# Mutating a minibinder against shikimate kinase

The target is shikimate kinase from Limosilactobacillus fermentum.

Target sequence: MNLILVGFMGSGKTTVSTLLGEALQQPVYDLDDEVEKAACKPIPQIFADDGEASFRDLEHSALKEVVKRRQGILATGGGTPVAERNQRLLEHAQAPVILLTASPAETARRLGDGEGRPLASKLTPAELADLQDARRPAYDRCADLTIRTDKLSPTAVAKLIIAFLRIHQDQSA

Starting binder sequence: DDRFIRIIARLEEVFGEPRLIIFVEGDDPIAIELRKPRRMSLERFIELAEEFAEVAEEILEEDARQ

The predicted pose of the binder on its target:
């Protein structure tokens, strides 16, 4: 794996991972897609049939397998770093972990367009901010680079990550 | 001036670990934070962080113009 993106929902992980895949000529993996492949059904159906605990087990198994792949850009789910077992996988991954953040106001704006996950559709802006704050320590523990995306174009975010990758590769001493 | 962006890079300690923090002066909070790898010396980290900050500044300035 060349790099791993973490961050709350609405942080731009999908858009940035697509740009990085194009710029670096690398495959792009979305952890939610990998979970759906393993379950042979979409995530909302996993929750309805099997519950959140089953989803989190599938997520851990998918993460464990995907981080071992030689090449690619991995975009994780917003809750992925929260579980301790996933946190350990991310902390020990050879790939650098990049945290993408957005302010609570920007998060609410992006999610208010109806693009949210099942959890996000049930929360007020204040509850979303609280959830984002509660998750921040987990993100911080695994992140090698953190970028706040509020006022940055996705292209600028991708360029910053590429610049960091060059420096991270040079850190072999 | 109304499109002038002042970028400030600082080496700070967060929870006992050195970090490079790059932010845009004004109402914006910390924009970019680089954590020192555990196995890297502080001296080596400072050198690489300064190099990253120069490149990051150019990228941020270009983005602000677009």
């Amino acid at each position: 794996m060349n790099l791993i993106l973490v961050g709350f929902m609405g942080s731009g992980k999908t858009t940035v991972s697509t740009l990085l895949g194009e710029a670096l000529q690398q495959p792009v993996y979305d952890l939610d897609d990998e979970v759906e492949k393993a379950a042979c059904k979409p995530i909302p159906q996993i929750f309805a049939d099997d519950g959140e605990a089953s989803f989190r087990d599938l997520e851990h198994s998918a993460l464990k397998e995907v981080v071992k792949r030689r090449q690619g850009i991995l975009a994780t789910g917003g809750g992925t770093p929260v579980a301790e077992r996933n946190q350990r996988l991310l902390e020990h991954a050879q790939a650098p972990v990049i945290l993408l953040t957005a302010s609570p106001a920007e998060t609410a704006r992006r999610l208010g367009d109806g693009e949210g996950r099942p959890l996000a559709s049930k929360l007020t802006p204040a509850e979303l901010a609280d959830l984002q704050d509660a998750r921040r320590p987990a993100y911080d523990r695994c992140a090698d680079l953190t970028i706040r995306t509020d006022k940055l174009s996705p292209t600028a975010v991708a360029k910053l990550i590429i610049a960091f990758l060059r420096i991270h590769q040079d850190q072999s001493a | 001036d109304d499109r002038f962006i002042r970028i400030i890079a600082r080496l700070e300690e967060v929870f006992g670990e050195p970090r490079l923090i790059i932010f845009v002066e004004g109402d914006d909070p910390i924009a970019i934070e680089l954590r020192k790898p555990r196995r890297m010396s502080l001296e080596r980290f400072i050198e690489l962080a300064e190099e990253f900050a120069e490149v990051a500044e150019e990228i941020l300035e270009e983005d602000a113009r677009q």

Every structure and every outcome described here is a computed estimate, not a measurement.

## Design 1: Met40Gln

Met40, in a binder loop, rests against the target's Gln171. With glutamine in its place, predicted binding is essentially unchanged. Gln40 only grazes Gln171, which suggests that the methionine contact contributes little. The starting design is kept.

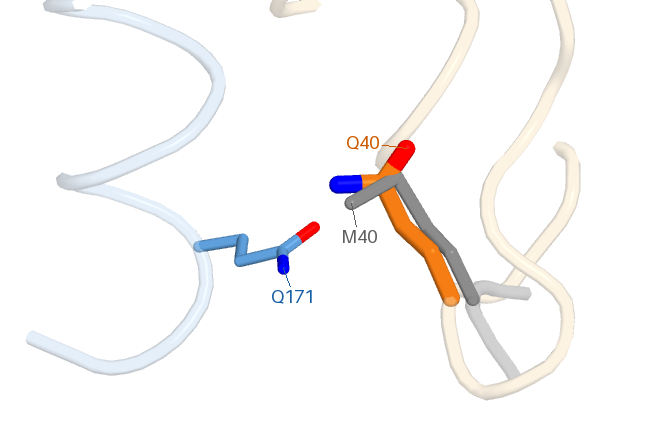
Met40Gln beside target Gln171, with the old side chain in gray, the new one in orange and the target in blue. Only one of the repeated predictions is pictured each time, with dashes for its possible hydrogen bonds; the description keeps to bonds found in a majority of the models.

## Design 2: Met40Asn and Ile59Tyr

Met40, next to target Gln171, now changes along with Ile59, which lies on the binder's helix against target Ala156, Lys159 and Leu160. The pair comes out far behind in the prediction. Asn40 hardly reaches Gln171, Tyr59 loses Ala156, and binder Phe52 leaves target Leu145. Since position 40 has already tolerated an amide, the bulky tyrosine is the likelier cause, though it is not tested alone.

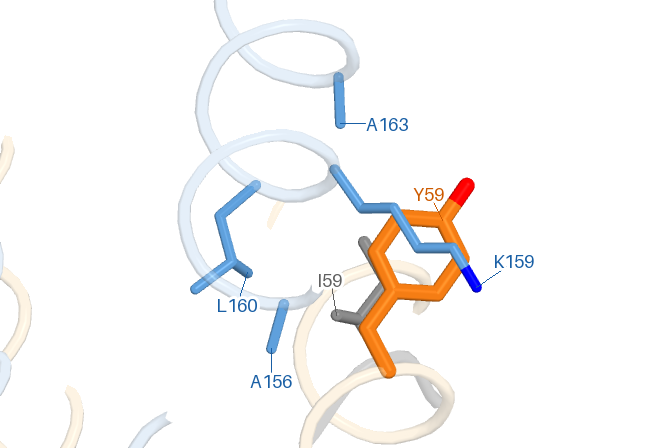
Ile59Tyr with target Ala156, Lys159, Leu160 and Ala163.

## Design 3: Ile59Trp and Asp63His

Both helix residues touch target Ala156. Ile59 also meets Lys159 and Leu160, while Asp63 hydrogen-bonds to the side chain and backbone of target Ser153. Predicted binding is greatly reduced, and the binder can no longer be placed reliably. Tryptophan may crowd the target helix, and histidine may be a poor substitute for a small, charged hydrogen-bond acceptor.

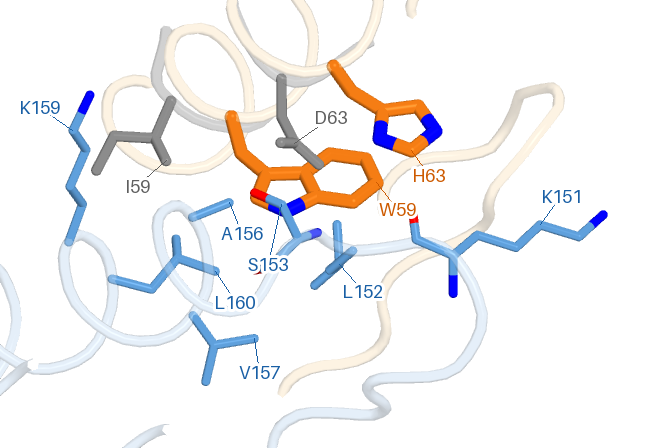
Ile59Trp and Asp63His laid onto the earlier pose, near target Ser153, Ala156, Lys159 and Leu160.

## Design 4: Ile32Val

Ile32 sits on the binder strand that pairs with a target strand, and its side chain leans on target Leu160. Shortening it by one carbon brings a predicted gain. Val32 only brushes target Leu145, Thr146 and Leu160, and binder Asp28 stops packing against target Lys151. These lighter contacts do not explain the gain, though a smaller residue that still suits a strand might let the backbones settle together. Ile32Val is carried forward.

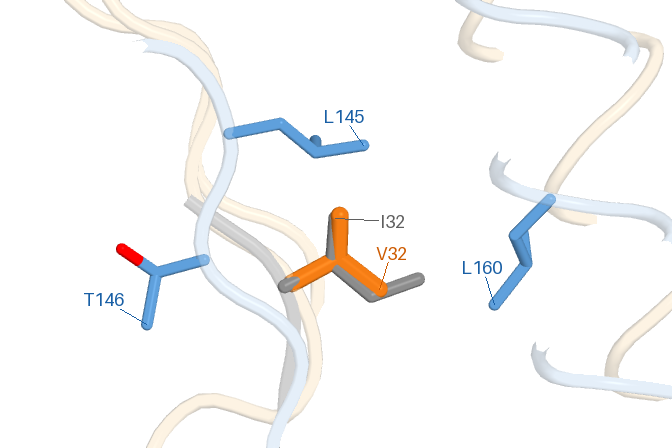
Ile32Val with target Leu145, Thr146 and Leu160.

## Design 5: Ile30Val and Glu33Gln

The binder's loop residue Ile30 lightly touches target Arg148, and Glu33 on the strand shares a backbone hydrogen bond with target Thr146. Predicted affinity is lower than for the best design so far. Both contacts survive, but binder Pro29 comes off Arg148 while binder Phe15 meets target Asp140. A small rearrangement may be responsible, and neither mutation can be singled out.

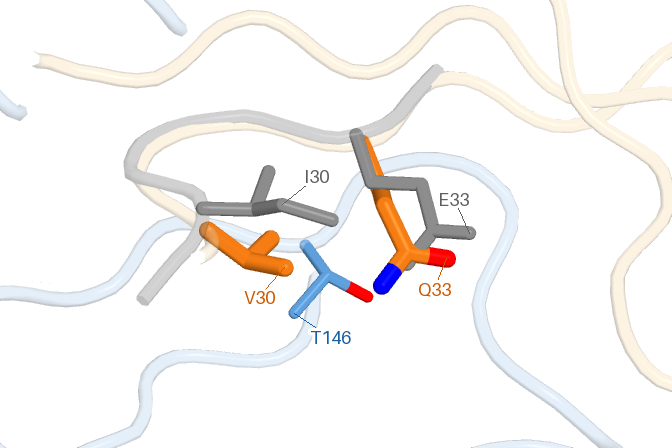
Glu33Gln and Ile30Val, shown with target Thr146.

## Design 6: Arg38Tyr

Arg38 lies in a binder loop and has no lasting contact with the target. The change to tyrosine gives a large predicted loss, with no dependable bound arrangement. The contacts offer no explanation; arginine may matter for the loop's shape or the binder's charge.

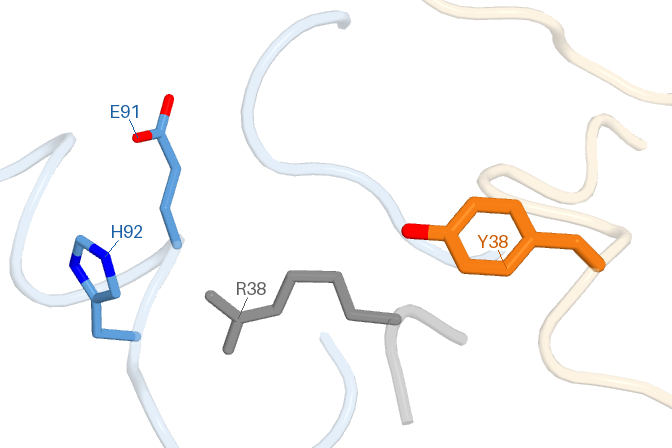
Arg38Tyr superimposed on the earlier pose, with target Glu91 and His92.

## Design 7: Ala56Lys

Ala56, on the binder's helix, just reaches target Leu160. With lysine here, predicted affinity is much lower, and the binder's position becomes uncertain. A long, charged side chain probably finds neither room nor a polar partner beside this leucine.

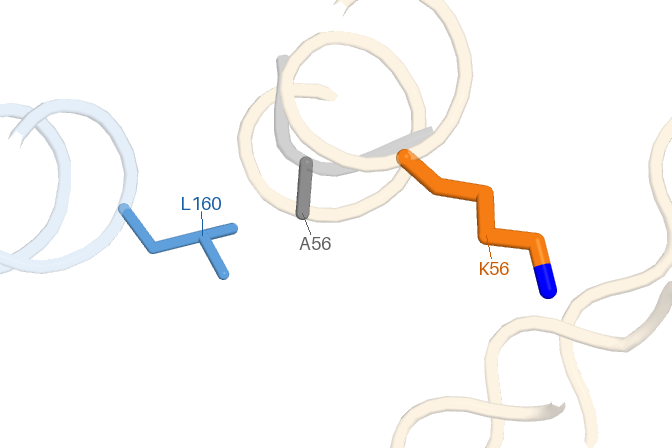
Ala56Lys laid onto the earlier pose beside target Leu160.

## Design 8: Arg35Phe

From the binder's pairing strand, Arg35 hydrogen-bonds to the backbone of target Asp140, Arg141 and Ala143, while its own backbone pairs with Asp144. The phenylalanine design falls far behind in the prediction. Phe35 keeps the backbone pairing and lies against Asp144, but the other hydrogen bonds are gone. That is the likely cost, since a phenyl ring cannot replace arginine as a donor to carbonyl oxygens.

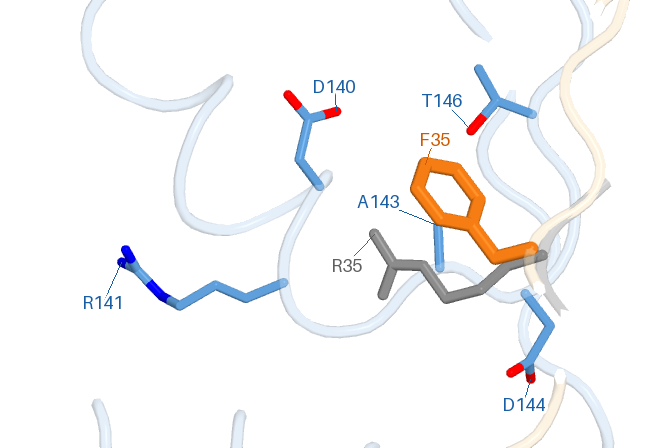
Arg35Phe with target Asp140, Arg141, Ala143, Asp144 and Thr146.

## Design 9: Arg35Ile

The same arginine, bonded to the target backbone around Asp140, becomes isoleucine. Predicted binding is sharply reduced. Ile35 pairs with and rests on target Asp144, and binder Phe52 gains target Leu160. Even a residue well suited to strands apparently cannot make up for arginine's side-chain hydrogen bonds.

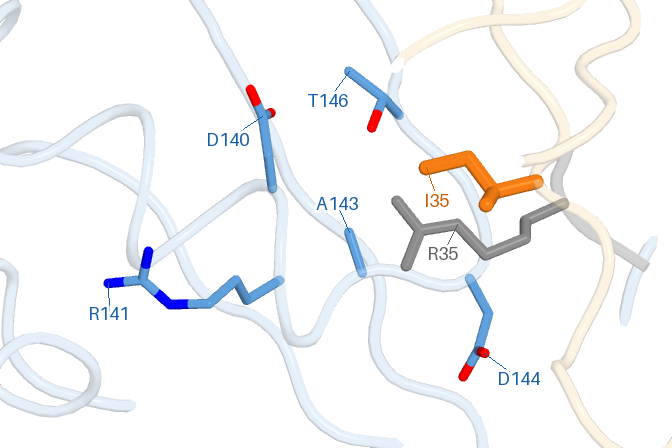
Arg35Ile with target Asp140, Arg141, Ala143, Asp144 and Thr146.

## Design 10: Leu48Ala

Leu48 on the binder's helix sits against target Ile167. Trimming it to alanine leaves predicted affinity about level. Ala48 still touches Ile167, although binder Phe52 loses target Leu145. A large side chain seems unnecessary here, but the best design so far keeps its leucine.

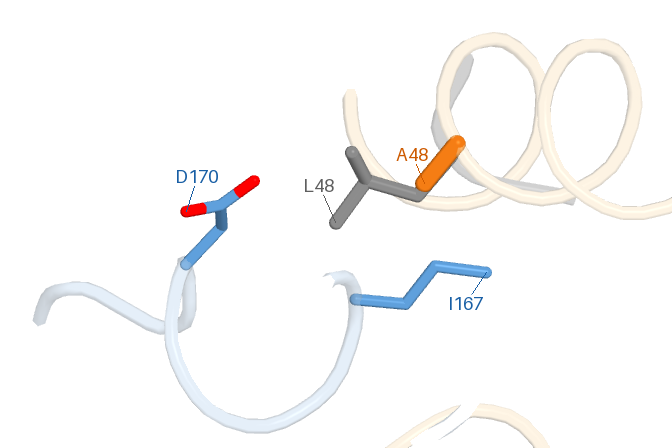
Leu48Ala with target Ile167 and Asp170.

## Design 11: Ile30Glu and Arg35Asp

Acidic residues replace binder Ile30, which skims target Arg148, and binder Arg35, which bonds to the backbone of target Asp140, Arg141, Ala143 and Asp144. The predicted loss is large, and no trustworthy placement emerges. Aspartate cannot donate arginine's hydrogen bonds and may be repelled by Asp140 and Asp144. This fits the other mutations at position 35, though Glu30 may contribute.

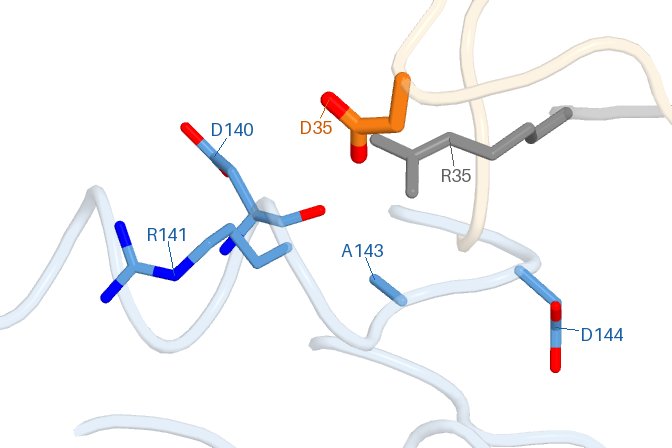
Arg35Asp superimposed on the earlier pose, with target Asp140, Arg141, Ala143 and Asp144.

## Design 12: Pro29Glu and Phe52Tyr

Pro29, in a binder loop, touches target Arg148. Phe52 projects from the binder's helix into a hydrophobic patch of target Leu145, Ala163, Phe164 and Ile167. With both mutations, predicted binding is improved.

Glu29 stays against Arg148 and adds a salt bridge to it. Tyr52 keeps the ring's contacts and hydrogen-bonds to the backbone of target Leu160. Binder Val32, Leu48 and Glu51 also gain packing against target Leu160, Gln171 and Ile167, respectively. Each mutation adds a polar interaction without giving up packing, so either or both may be responsible. Both join Ile32Val in the best design so far.

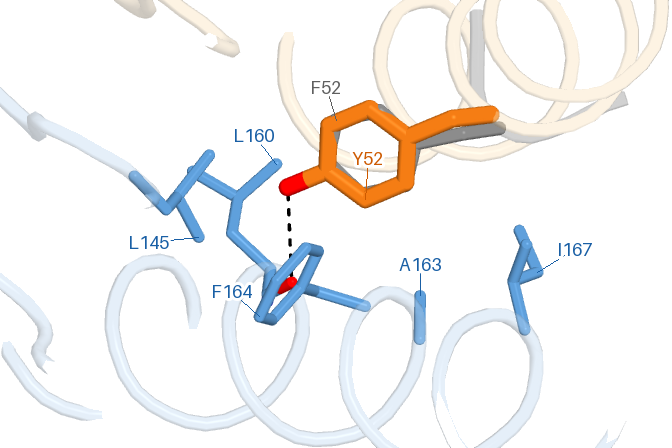
Phe52Tyr with target Leu145, Leu160, Ala163, Phe164 and Ile167.

## Design 13: Glu33Ile

The binder's Glu33 pairs with target Thr146 through its backbone. Isoleucine here comes out behind in the prediction. Ile33 keeps that bond and adds packing on Thr146, while binder Phe15 and Arg19 reach target Asp140. However, binder Glu29 abandons its salt bridge with target Arg148 to lie against Lys151, and Val32 loses target Leu160. The new contacts seem to be worth less than those they displace.

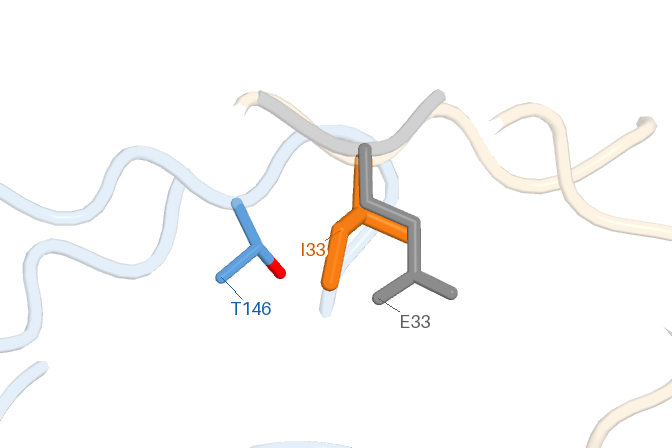
Glu33Ile beside target Thr146.

## Design 14: Glu29Trp and Tyr52Leu

Binder Glu29 forms the salt bridge with target Arg148, and Tyr52 covers the hydrophobic patch while bonding to target Leu160. Replacing both makes predicted affinity far lower. Trp29 lies on target Arg148 and Lys151 but has no charge to pair with them. Leu52 retains only target Ala163 and Phe164. Losing the polar interactions and part of the patch plausibly accounts for the result, with each mutation's share unknown.

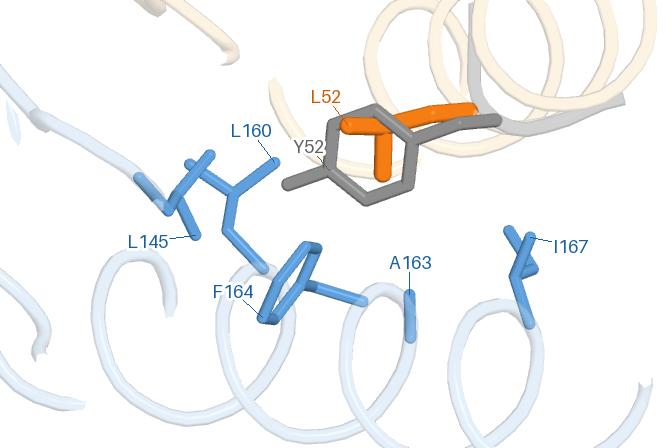
Tyr52Leu with target Leu145, Leu160, Ala163, Phe164 and Ile167.

## Design 15: Tyr52Met

This time Tyr52, with its patch contacts and hydrogen bond to target Leu160, changes alone. A large predicted loss follows. Met52 touches target Leu160, Ala163, Phe164 and Ile167 but misses Leu145 and the hydrogen bond. Binder Glu29 and Val32 also lose packing on target Arg148 and Leu160. Hydrophobicity alone appears insufficient at a site that seems to prefer a rigid aromatic ring.

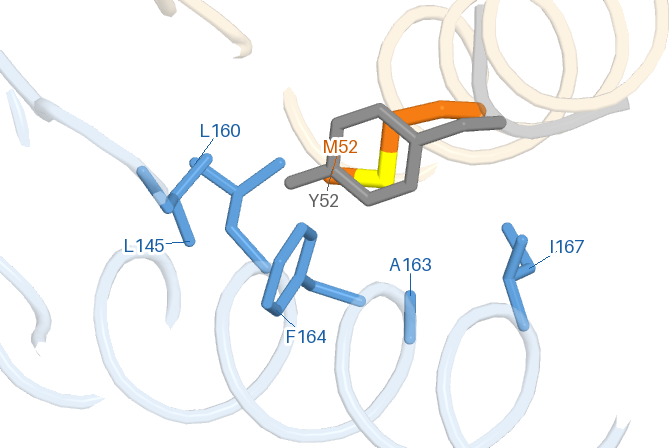
Tyr52Met with target Leu145, Leu160, Ala163, Phe164 and Ile167.

## Design 16: Leu34Ile and Leu48Met

Leu34 on the binder's strand contacts target Leu145 and Phe164, and Leu48 on its helix contacts target Ile167 and Gln171. Predicted binding stays about the same. Both replacements keep those partners and add target His168, while binder Tyr52 loses Leu145. These positions appear to accept similar hydrophobic residues, although opposing effects could cancel. Neither mutation is kept.

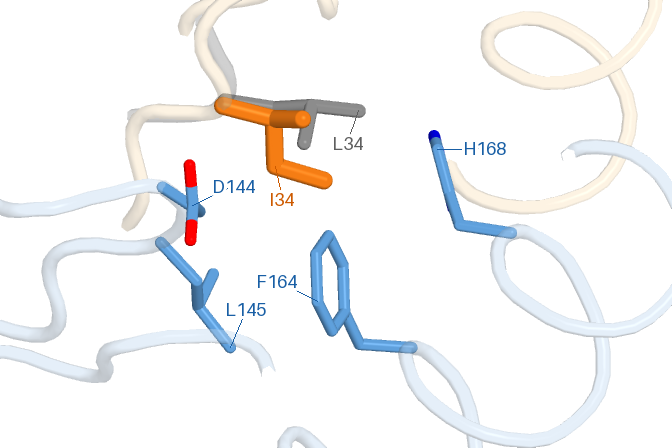
Leu34Ile with target Asp144, Leu145, Phe164 and His168.

## Design 17: Glu33Ala and Ile59Val

Smaller residues replace binder Glu33, paired with target Thr146, and Ile59, seated on target Ala156, Lys159 and Leu160. In the prediction, this design ends up far behind. Both positions keep their contacts, but the binder shifts, and its Val32 and Leu34 lose target Leu160 and Leu145, respectively. One or both original side chains may help hold the strand's packing in place.

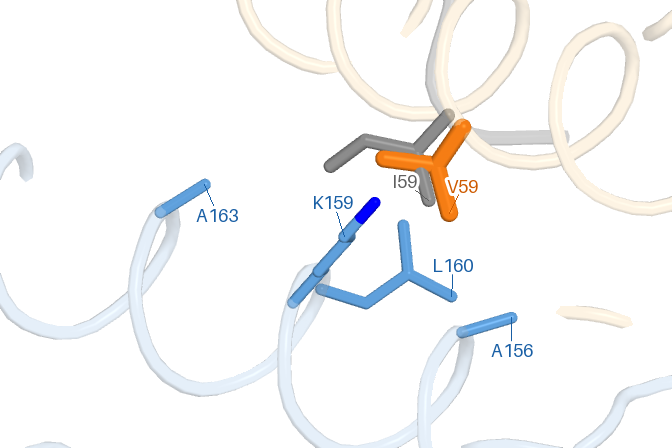
Ile59Val with target Ala156, Lys159, Leu160 and Ala163.

## Design 18: Glu51Asp and Ala56Asn

On the binder's helix, Glu51 rests on target Ile167 and Ala56 grazes target Leu160. Predicted binding is strongly reduced. Asp51 scarcely reaches Ile167, and Asn56 presses on Leu160, which binder Val32 loses. As in design 13, binder Glu29 trades target Arg148 for Lys151. A larger, polar residue at position 56 may disturb the fit, consistent with Ala56Lys, though Glu51Asp could share the blame.

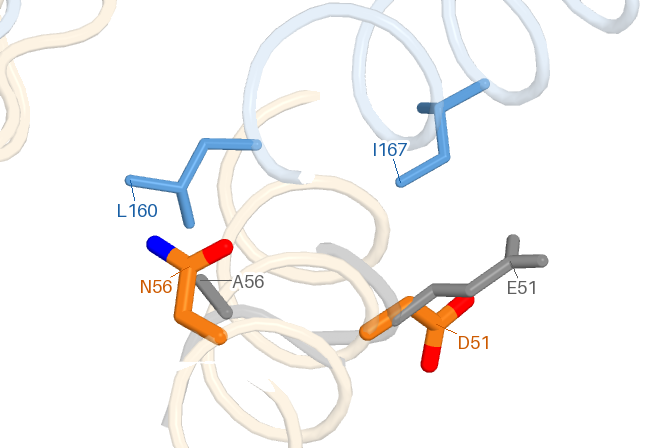
Glu51Asp and Ala56Asn with target Leu160 and Ile167.

## The best design

Design 12, carrying Pro29Glu, Ile32Val and Phe52Tyr, is the best overall. It comes out far ahead of the start in the prediction, and its interface is modelled with confidence.

Final binder sequence: DDRFIRIIARLEEVFGEPRLIIFVEGDDEIAVELRKPRRMSLERFIELAEEYAEVAEEILEEDARQ

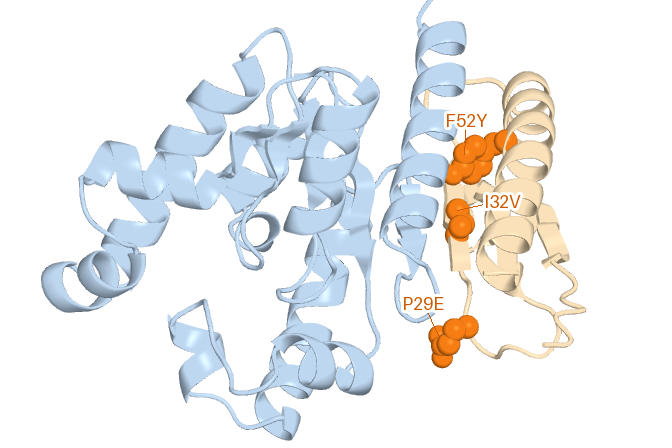
The final complex, with the target in pale blue, the binder in pale orange and the Pro29Glu, Ile32Val and Phe52Tyr side chains as orange spheres.

## What this target wants from a binder

The predictions favor a binder strand whose positions 31, 33 and 35 pair with the backbone of target Arg148, Thr146 and Asp144. Along it they favor valine over isoleucine at 32, a hydrophobic residue at 34, and arginine at 35 to donate hydrogen bonds to the target backbone around Asp140. Glutamate at 33 is worth keeping, since every design that replaces it falls behind.

On the binder's helix, they favor an aromatic ring at 52 against target Leu145, Ala163, Phe164 and Ile167. Tyrosine there and glutamate at loop position 29, facing target Arg148, give a predicted gain as a pair. The best design also keeps a small Ala56 beside target Leu160, Ile59 on the target helix and Asp63 bonded to target Ser153, although positions 59 and 63 are tested only in double mutations. Binder positions 40 and 48 appear more forgiving.

The predictions argue against hydrophobic or acidic residues at binder position 35, non-aromatic residues at 52, larger polar residues at 56, and tyrosine in place of Arg38. Extra contacts alone do not ensure a predicted gain, particularly when established ones are lost in exchange.